Scientist: A pair of neighbouring tryptophans sits in a short helix at this site. Which protein is it, and what are we setting against it?

Colleague: Mitochondrial inner membrane protease subunit 2, from Rhabditida, part of an enzyme that trims proteins sent to the mitochondrion. The binder is a nanobody, and numbering runs sequentially along each chain as shown.

Target sequence: MLRFAVRLTSGICVAVTAFDMIGHPAVVTGASMTPTLEGSDARWWHRDMVWLTPRRSRLPNVGDIITFVSPREPEKIHIKRVKALEGDIVKPRHRDELMLVPKGCCWMESDNPENAYDSNVYGPVSIGLMKSRATHIIWPPSRWKHL

Starting nanobody: QVQLQESGGGLVQAGGSLRLSCAASGSIFSFILMGWYRQAPGKEREFVAGISIDGGTDYADSVKGRFTISRDNAKNTVYLQMNSLKPEDTAVYYCAVNNNEIVPPPPWGEGGFNYWGQGTQVTVSS

A model of the two together, with the target as the first chain:
């Protein structure tokens, strides 16, 4: 009974982990998520590599790091942190007035205040533009962590 | 929408110099990476040099010490100064830029850059 229960529990954990980890690796490029993600080096193997899992597995939550199609340039992909969800009230960094995050949108921000081309500039981001959630830094080994 | 205008290629004698330029336009986003790749006949495209927006540079071993990459952020232009050219440097040179914040890793190769130029021929004669 105990060995069977341990095997079942282990099998379930492996299956859940594999399902959650169905995704692909990707290389962070740029400084907008510094210091959380480092992506400024010219050579890709010196930049952080993250594991991306499809967004369809979960709705966005505050604190998630999400890749999405730029609202301003369809061939550009951003990676930013969810700071607010639909129905939340935000104060954009460069404005005195509050804004309600519309239905079907999230407020996305850079972790690097010195490189903040984010919702403070282009407004709330539709969930329909979102592609993936970054779950881990998987390279370099010295920076490996759960995000 | 994004356009890359390469210039500076041509024919040069071994030991000579060329300076390639590539001006990028048509994006409201900064080009975080700019770089040069080359493809000789019958060979795979290979990395030559890259430069990040913060000034970090890297070079392929085959060109290190002979080639210098630089960029002018105000003009969105990347340059490749090629000195001490050898016949084995003969190739089509491609400008590449990146304004994506996430890209696929190699071996998928050129996935680090989302915009590519048409290429400019560099021919080094003996």
């Amino acid at each position: 009974m105990l060995r069977f229960a341990v095997r079942l529990t282990s099998g379930i954990c492996v299956a859940v982990t594999a399902f959650d980890m169905i995704g692909h690796p990707a290389v962070v490029t740029g400084a907008s998520m510094t210091p959380t993600l480092e992506g400024s080096d010219a050579r890709w193997w010196h930049r952080d590599m993250v594991w991306l899992t499809p967004r369809r597995s979960r709705l966005p939550n505050v604190g998630d790091i999400i890749t999405f199609v730029s609202p301003r340039e369809p061939e550009k992909i951003h990676i930013k942190r969810v700071k607010a969800l639909e129905g939340d009230i935000v104060k954009p960094r460069h404005r005195d007035e509050l804004m309600l995050v519309p239905k079907g949108c999230c407020w996305m921000e850079s972790d690097n205040p010195e490189n903040a081309y984010d919702s403070n500039v282009y407004g709330p981001v539709s969930i329909g533009l979102m592609k993936s959630r970054a779950t881990h830094i998987i390279w370099p080994p010295s920076r490996w962590k759960h995000l | 929408q994004v356009q890359l205008q390469e210039s500076g290629g041509g024919l040069v004698q071994a030991g000579g110099s060329l300076r390639l330029s590539c001006a990028a336009s048509g994006s409201i986003f900064s080009f975080i990476l700019m770089g040069w790749y080359r493809q000789a006949p019958g060979k795979e495209r290979e990395f030559v040099a890259g430069i990040s927006i913060d000034g970090g540079t890297d070079y392929a071993d085959s060109v290190k010490g002979r080639f210098t990459i630089s960029r002018d952020n105000a003009k969105n232009t990347v340059y490749l100064q090629m000195n001490s050219l050898k016949p084995e440097d003969t190739a089509v040179y491609y400008c590449a830029v990146n304004n994506n914040e996430i890209v696929p890793p190699p071996p998928w190769g050129e996935g680090g850059f989302n915009y590519w130029g048409q290429g400019t021929q560099v021919t080094v004669s003996s």

Scientist: Where does the parent hold on, and how far can I trust that?

Colleague: Every structure and every verdict on binding here is computed; none was measured. In the model, the target's tryptophan Trp44 lies against the binder's Pro106. The rest of the third loop (CDR3) runs along target strands, with binder Glu101 reaching Lys80. The first loop (CDR1) places Phe29 among Arg72, Glu73, Lys76, His78 and Tyr117, while the second (CDR2) sits near Ser40, Asp41 and Arg43.

Scientist: The first trial combines Phe29Gly, Ile32Thr, Asp58Arg and Asn98Asp. Is that variant predicted to be a weaker or stronger partner for the target?

Colleague: Far weaker, by the prediction, so the parent stays. Phe29 had its broad contact, Ile32 lay on the target's Thr29 and Gly30, Asp58 formed a salt bridge with Arg43, and Asn98 only grazed Thr29. The model finds no reliable placement for the variant, so its new contacts can't be read. Arginine at 58 would probably repel Arg43, but the four substitutions can't be separated.

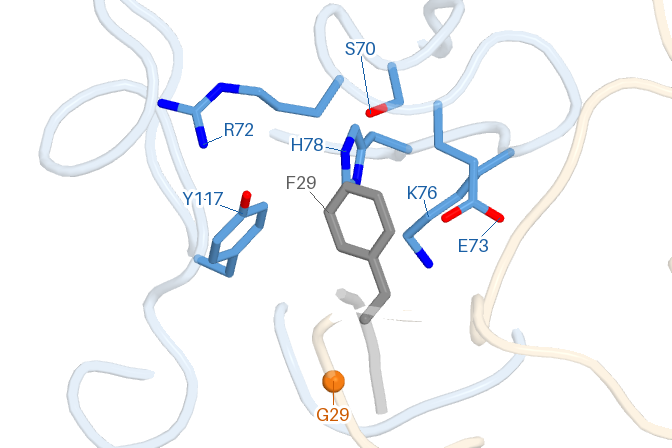
Close-up of Phe29Gly laid onto the earlier design's pose, with the old side chain gray, the new one orange and target residues Ser70, Arg72, Glu73, Lys76, His78 and Tyr117 blue. Only one of the repeated predictions is pictured each time, with dashes for its possible hydrogen bonds; the text counts only contacts that most of the models share.

Scientist: Next trial: Asn100Asp, in CDR3. Say whether it is predicted to hurt or help the binder's binding to the target.

Colleague: Neither; predicted binding is about the same, and the parent is kept. Asn100's side chain hydrogen-bonds to the backbone of the target's Ile77 and rests against Lys76 and Ile77. Aspartate keeps the hydrogen bond but loses that packing. Elsewhere, Asp54 gains a hydrogen bond to Ser40, while Asn99 and Tyr115 lose theirs to Glu73. The two side chains are close in size, which may be why so little changes overall.

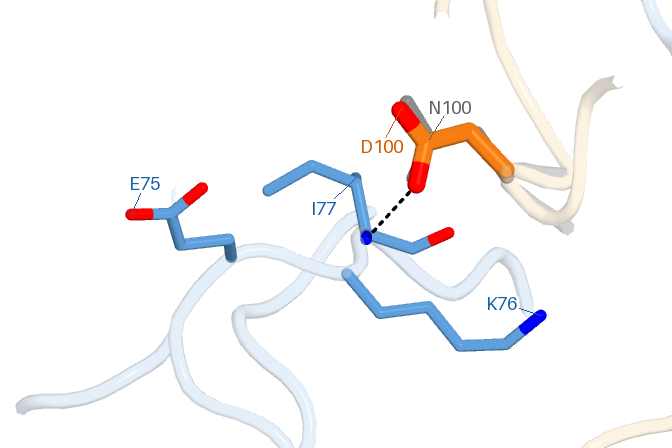
Close-up of Asn100Asp, with target residues Glu75, Lys76 and Ile77 drawn.

Scientist: One position back, Asn99Lys. How's predicted binding affected?

Colleague: Positively; the model expects better binding, and Asn99Lys joins the parent. Asn99 had a hydrogen bond to Glu73, plus packing and a backbone hydrogen bond to Lys76. Lysine keeps the contacts with Lys76 and adds salt bridges to Glu73 and Glu75. A positive side chain facing two acids is the likely reason. Ile28 also gains a backbone hydrogen bond to Glu73, though Tyr115 loses its own bond there.

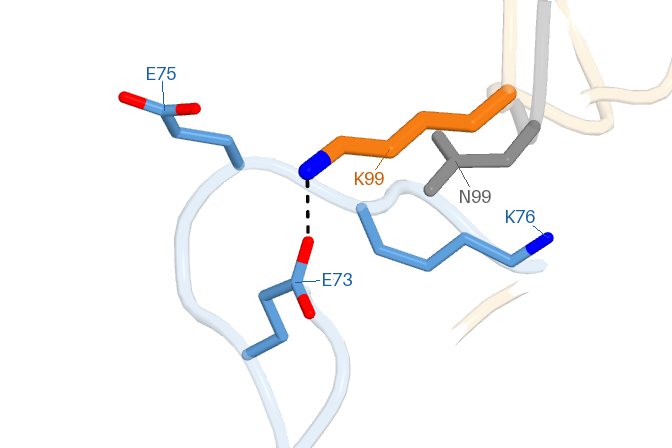
Close-up of Asn99Lys, with target residues Glu73, Glu75 and Lys76 drawn.

Scientist: I'm tempted to drop the next trial from the panel: Ser27Val, Phe29Tyr, Ile32Leu and Gly109Asn. Would that mean missing a better binder?

Colleague: No, drop it; binding is predicted to decline, and the parent stands. Ser27 hydrogen-bonds to Glu73, and valine merely sits near it. Tyr29 gains a hydrogen bond to Tyr117 but gives up Glu73, Lys76 and His78. Leu32 keeps Thr29 and loses Gly30. Gly109 only grazed Trp44, and Asn109 makes no lasting contact. Lys99 also loses its salt bridge to Glu73. Valine's side chain can't hydrogen-bond, which may contribute, but the substitutions came together.

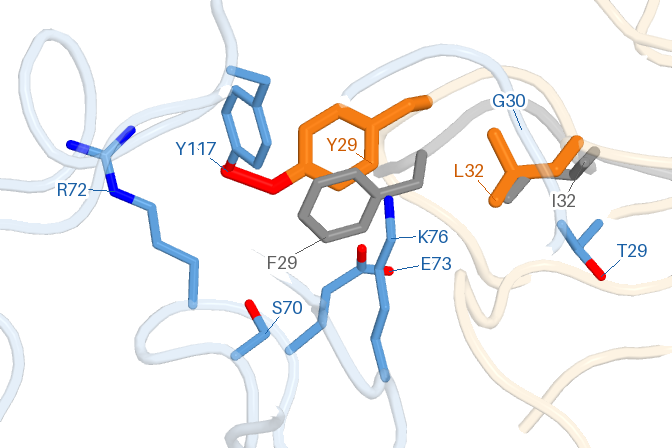
Close-up of Phe29Tyr and Ile32Leu, with target residues Thr29, Gly30, Ser70, Arg72, Glu73, Lys76 and Tyr117 drawn.

Scientist: Then Ser27Leu alone. What's your best estimate: does it strengthen, weaken or preserve predicted binding to the target?

Colleague: It weakens binding, by this computed estimate, so serine stays. The hydrogen bond from Ser27 to Glu73 disappears, and leucine finds no steady contact in its place. Nearby, Ile28 loses its backbone hydrogen bond to Glu73, and Phe29 leaves Lys76 and His78. A greasy side chain probably can't replace a polar link to an acid.

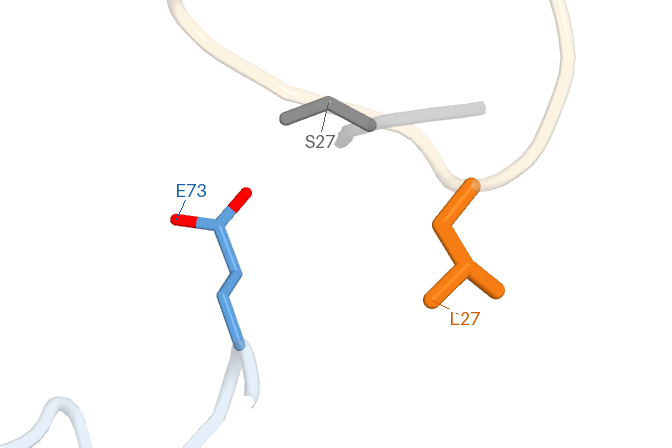
Close-up of Ser27Leu, with target residue Glu73 drawn.

Scientist: Could Leu33His, Glu101His, Pro104Tyr and Pro105Val, taken together, give the binder a tighter predicted hold on the target?

Colleague: No, a much looser hold is predicted, and the parent is unchanged. Leu33 lies on Thr29, and Pro105 on Pro25 and Met49; Pro104 has no steady contact. Glu101 does far more: salt bridges to Lys76 and Lys80, side-chain hydrogen bonds to Ser32, His78 and the backbone of Ile79, and backbone pairing with Thr29 and Ile77. The variant has no dependable modelled placement. Histidine lacks glutamate's negative charge, a plausible part of the loss, though no single substitution can be blamed.

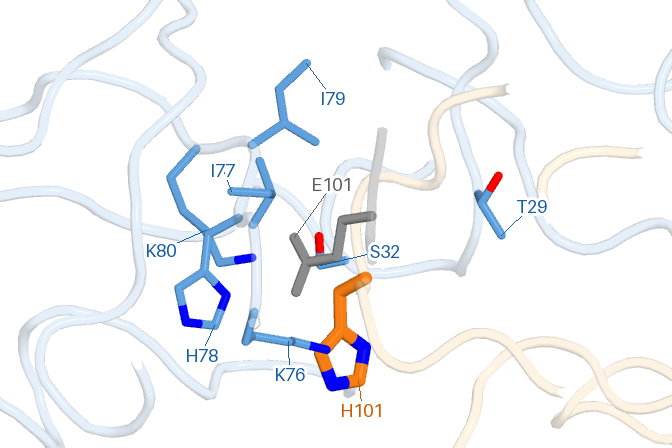
Close-up of Glu101His laid onto the earlier design's pose, with target residues Thr29, Ser32, Lys76, Ile77, His78, Ile79 and Lys80 drawn.

Scientist: Leu33Arg, by itself. Is that a weaker or stronger partner, as predicted?

Colleague: Weaker, in the model, so leucine remains. Leu33 rested on the target's Thr29. Arginine leaves it for Ala42, touching that residue and hydrogen-bonding to its backbone, but it ends up close to Arg47. Two positive charges near each other are a likely cost. Ile28 also loses its hydrogen bond to Glu73, and Phe29 its contact with Glu73 and Lys76.

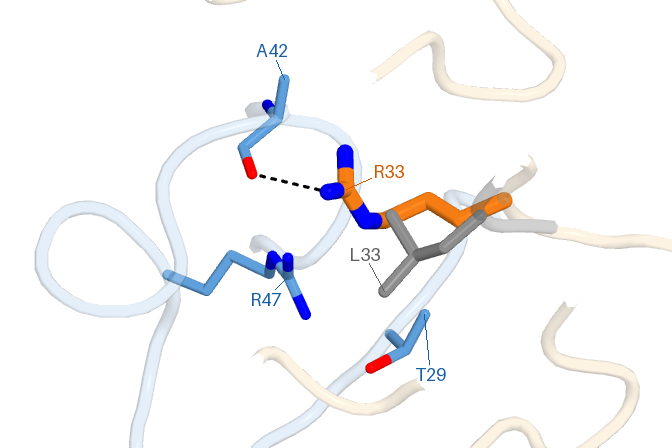
Close-up of Leu33Arg, with target residues Thr29, Ala42 and Arg47 drawn.

Scientist: Now Ser27Asn with Ile51Val. Do they hurt or help predicted binding?

Colleague: They hurt it, by the prediction, and the parent carries on. Asn27 is polar, yet it doesn't recover serine's hydrogen bond to Glu73. Val51 loses the slight brush Ile51 had with Ala42. Phe47 and Tyr59 gain contacts with Arg43, while Ile28 loses its bond to Glu73 and Phe29 leaves Lys76 and His78. Perhaps the larger asparagine fits less well than serine, but the pair was tried together.

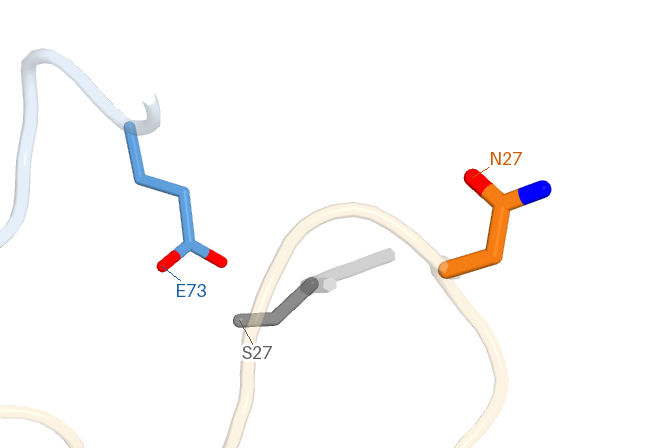
Close-up of Ser27Asn, with target residue Glu73 drawn.

Scientist: How's predicted binding affected by Ser27Phe, Lys99Leu, Asn100Ser and Ile102Ala in one trial?

Colleague: Negatively, so none is carried forward. Phe27 touches Glu73 without serine's hydrogen bond. Leu99 still lies against Glu75 and Lys76 but loses both salt bridges and the backbone hydrogen bond. Ser100 keeps Asn100's contacts with Ile77. Ile102 had nestled among Ala26, Val27, Val28, Thr67 and Ile77; alanine reaches them only loosely. Lost charge at 99 and lost bulk at 102 are both plausible causes, and this trial can't rank them.

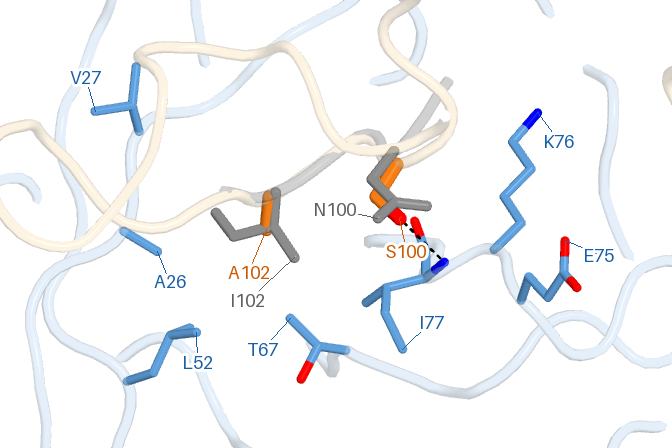
Close-up of Ile102Ala and Asn100Ser, with target residues Ala26, Val27, Leu52, Thr67, Glu75, Lys76 and Ile77 drawn.

Scientist: I'm tempted to drop Leu33Phe with Ile51Leu as well. Would I miss a better predicted binder?

Colleague: No, drop it; predicted binding declines, and the parent holds. Yet Phe33 keeps Thr29 and adds contact with Ser40, Asp41, Ala42 and Arg47. Leu51 loses the faint touch on Ala42. On the other side, Ile28 loses its hydrogen bond to Glu73, and Phe29 leaves Glu73 and Lys76. Those losses may outweigh the gains, but the contacts don't settle it.

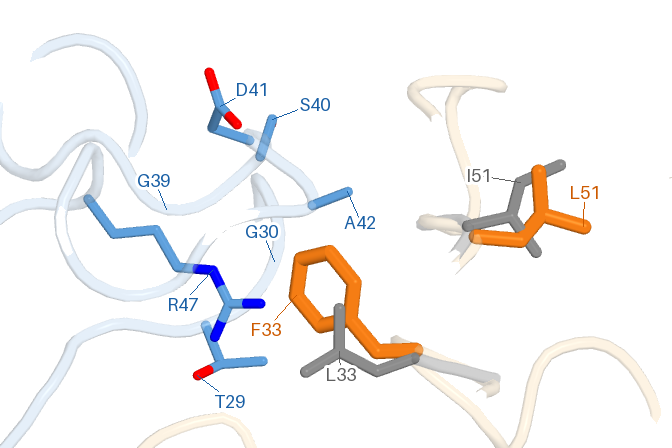
Close-up of Leu33Phe and Ile51Leu, with target residues Thr29, Gly30, Gly39, Ser40, Asp41, Ala42 and Arg47 drawn.

Scientist: Gly111Ala is a small substitution in CDR3. Does it strengthen, weaken or preserve predicted binding?

Colleague: It weakens it, by this computed estimate, so glycine stays. Gly111 lay near Trp44 and Arg47 with only marginal contact, and alanine has no steady contact at all. Phe29 also leaves His78. Those changes are too modest to explain the result.

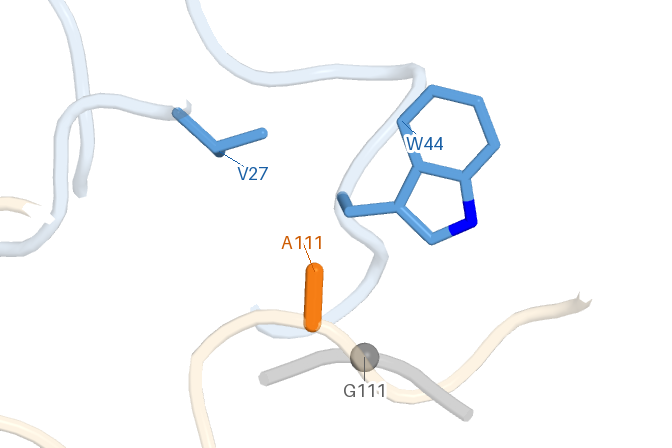
Close-up of Gly111Ala, with target residues Val27 and Trp44 drawn.

Scientist: Could Ile32Pro with Asp58Ser give a tighter predicted hold?

Colleague: No, a looser one is predicted, and the parent is retained. Pro32 keeps Thr29 but loses Gly30. Asp58 lay against Arg43, where serine has only marginal contact. Phe29 leaves Lys76 and His78, and Lys99 loses its backbone hydrogen bond to Lys76. Serine has no negative charge to attract Arg43, a possible factor, though the two substitutions aren't separated.

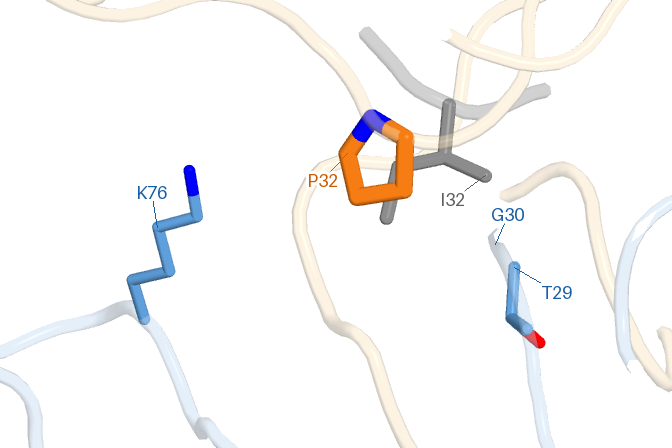
Close-up of Ile32Pro, with target residues Thr29, Gly30 and Lys76 drawn.

Scientist: Val103Thr alone: a weaker or stronger partner, by prediction?

Colleague: Weaker, it appears from the model, so valine stays for now. The backbone pairing between position 103 and the target's Val27 survives, and threonine even adds a hydrogen bond to Thr29. The contacts offer no explanation for the decline.

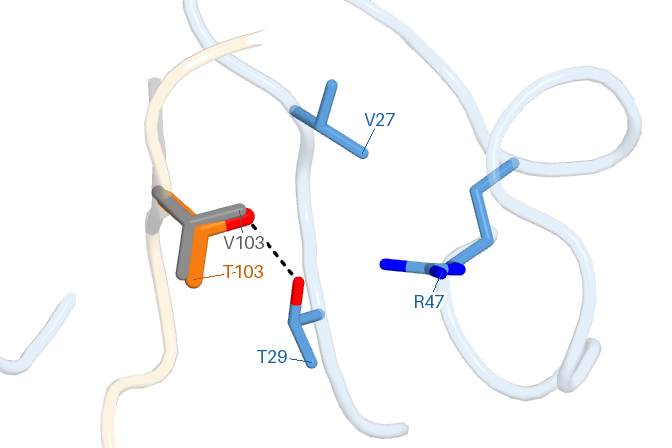
Close-up of Val103Thr, with target residues Val27, Thr29 and Arg47 drawn.

Scientist: That substitution returns alongside Ile32Leu, Ser52Ile and Gly111Asp. Does the set hurt or help predicted binding?

Colleague: It helps, by the prediction, and all four enter the parent. Leu32 keeps Thr29 but not Gly30. Ile52 swaps serine's hydrogen bond to the backbone of Ser40 for packing against Ser40, Asp41 and Ala42. Thr103 keeps its backbone pairing with Val27, and Asp111 now rests on Trp44. Glu101 loses its hydrogen bond to His78. Val103Thr looked unfavorable alone, so the benefit probably lies elsewhere or depends on the combination.

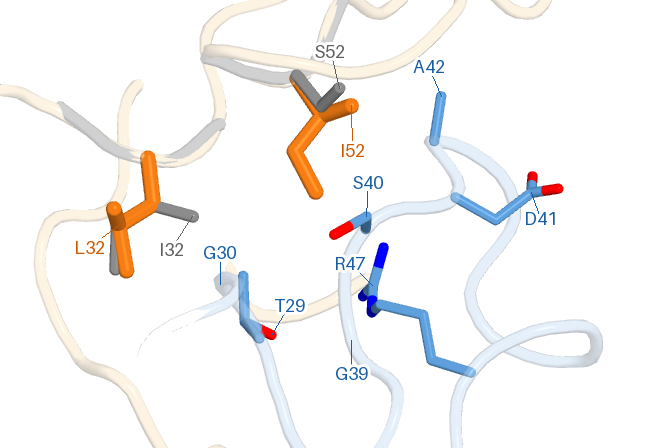
Close-up of Ser52Ile and Ile32Leu, with target residues Thr29, Gly30, Gly39, Ser40, Asp41, Ala42 and Arg47 drawn.

Scientist: And Ile52Ser, which restores the original serine, with Gly56Ser? How's predicted binding affected?

Colleague: Positively again, in the model, so both are carried forward. Ser52 regains its hydrogen bond to the backbone of Ser40 and still touches Ala42. Gly56 had only grazed Ser40 and Ala42; Ser56 hydrogen-bonds to Asp41 and to the backbone of Ala42. Leu32 recovers Gly30, and Glu101 regains its salt bridge to Lys76. Small polar side chains seem to suit this polar patch, although the shares of 52 and 56 aren't separated.

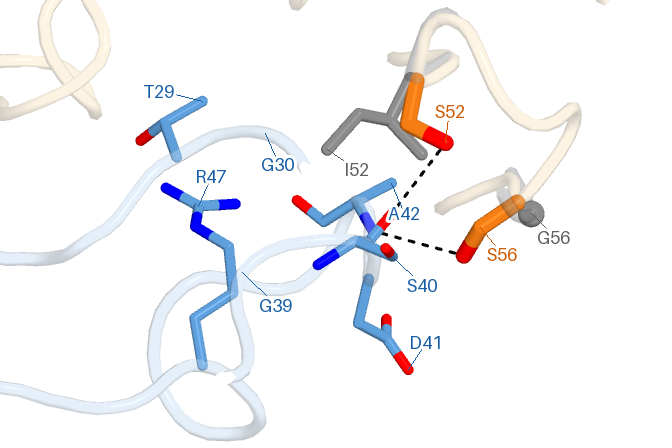
Close-up of Ile52Ser and Gly56Ser, with target residues Thr29, Gly30, Gly39, Ser40, Asp41, Ala42 and Arg47 drawn.

Scientist: So which design finishes as the overall best?

Colleague: This last one, predicted to bind far better than the start. It carries Ile32Leu, Gly56Ser, Asn99Lys, Val103Thr and Gly111Asp, and in its final model Asp111 forms a salt bridge with the target's Arg47.

Final design: QVQLQESGGGLVQAGGSLRLSCAASGSIFSFLLMGWYRQAPGKEREFVAGISIDGSTDYADSVKGRFTISRDNAKNTVYLQMNSLKPEDTAVYYCAVNKNEITPPPPWGEDGFNYWGQGTQVTVSS

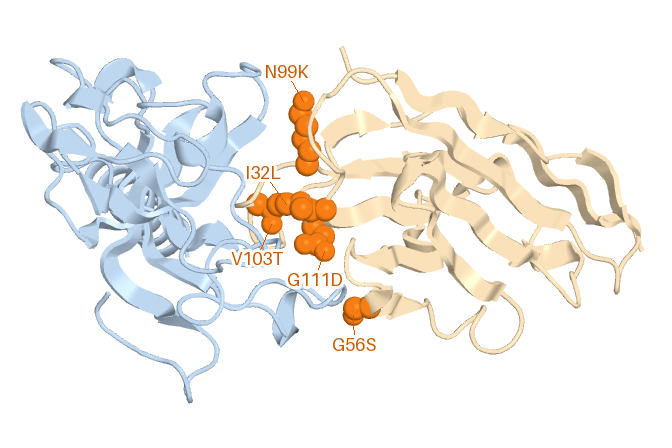
The whole final complex, with the target pale blue, the binder pale orange and the side chains that differ from the start shown as orange spheres.

Scientist: What does this target want from a binder, then?

Colleague: The predictions favor matching its charges. The clearest case is position 99, where lysine facing Glu73 and Glu75 helped by itself. Glu101 facing Lys76 and Lys80 looks worth keeping, though it was replaced only within a group. Aspartate at 111 suits Arg47, but it arrived in company; alanine there lost alone.

Scientist: And the uncharged positions?

Colleague: Keep serine at 27: leucine lost alone, and valine, asparagine and phenylalanine each sat in a losing set. Keep leucine at 33, since arginine lost alone and phenylalanine and histidine lost in company. Phe29 and a bulky, greasy Ile102 are sensible to retain, on grouped evidence only. Small polar residues at 52 and 56 look favorable together, while Asn100 tolerates aspartate.

Scientist: What should I avoid?

Colleague: The predictions disfavor a positive charge at 33, near Arg47, and probably at 58, near Arg43. They also warn against counting contacts: Leu33Phe with Ile51Leu, and Val103Thr alone, gained some and still looked worse.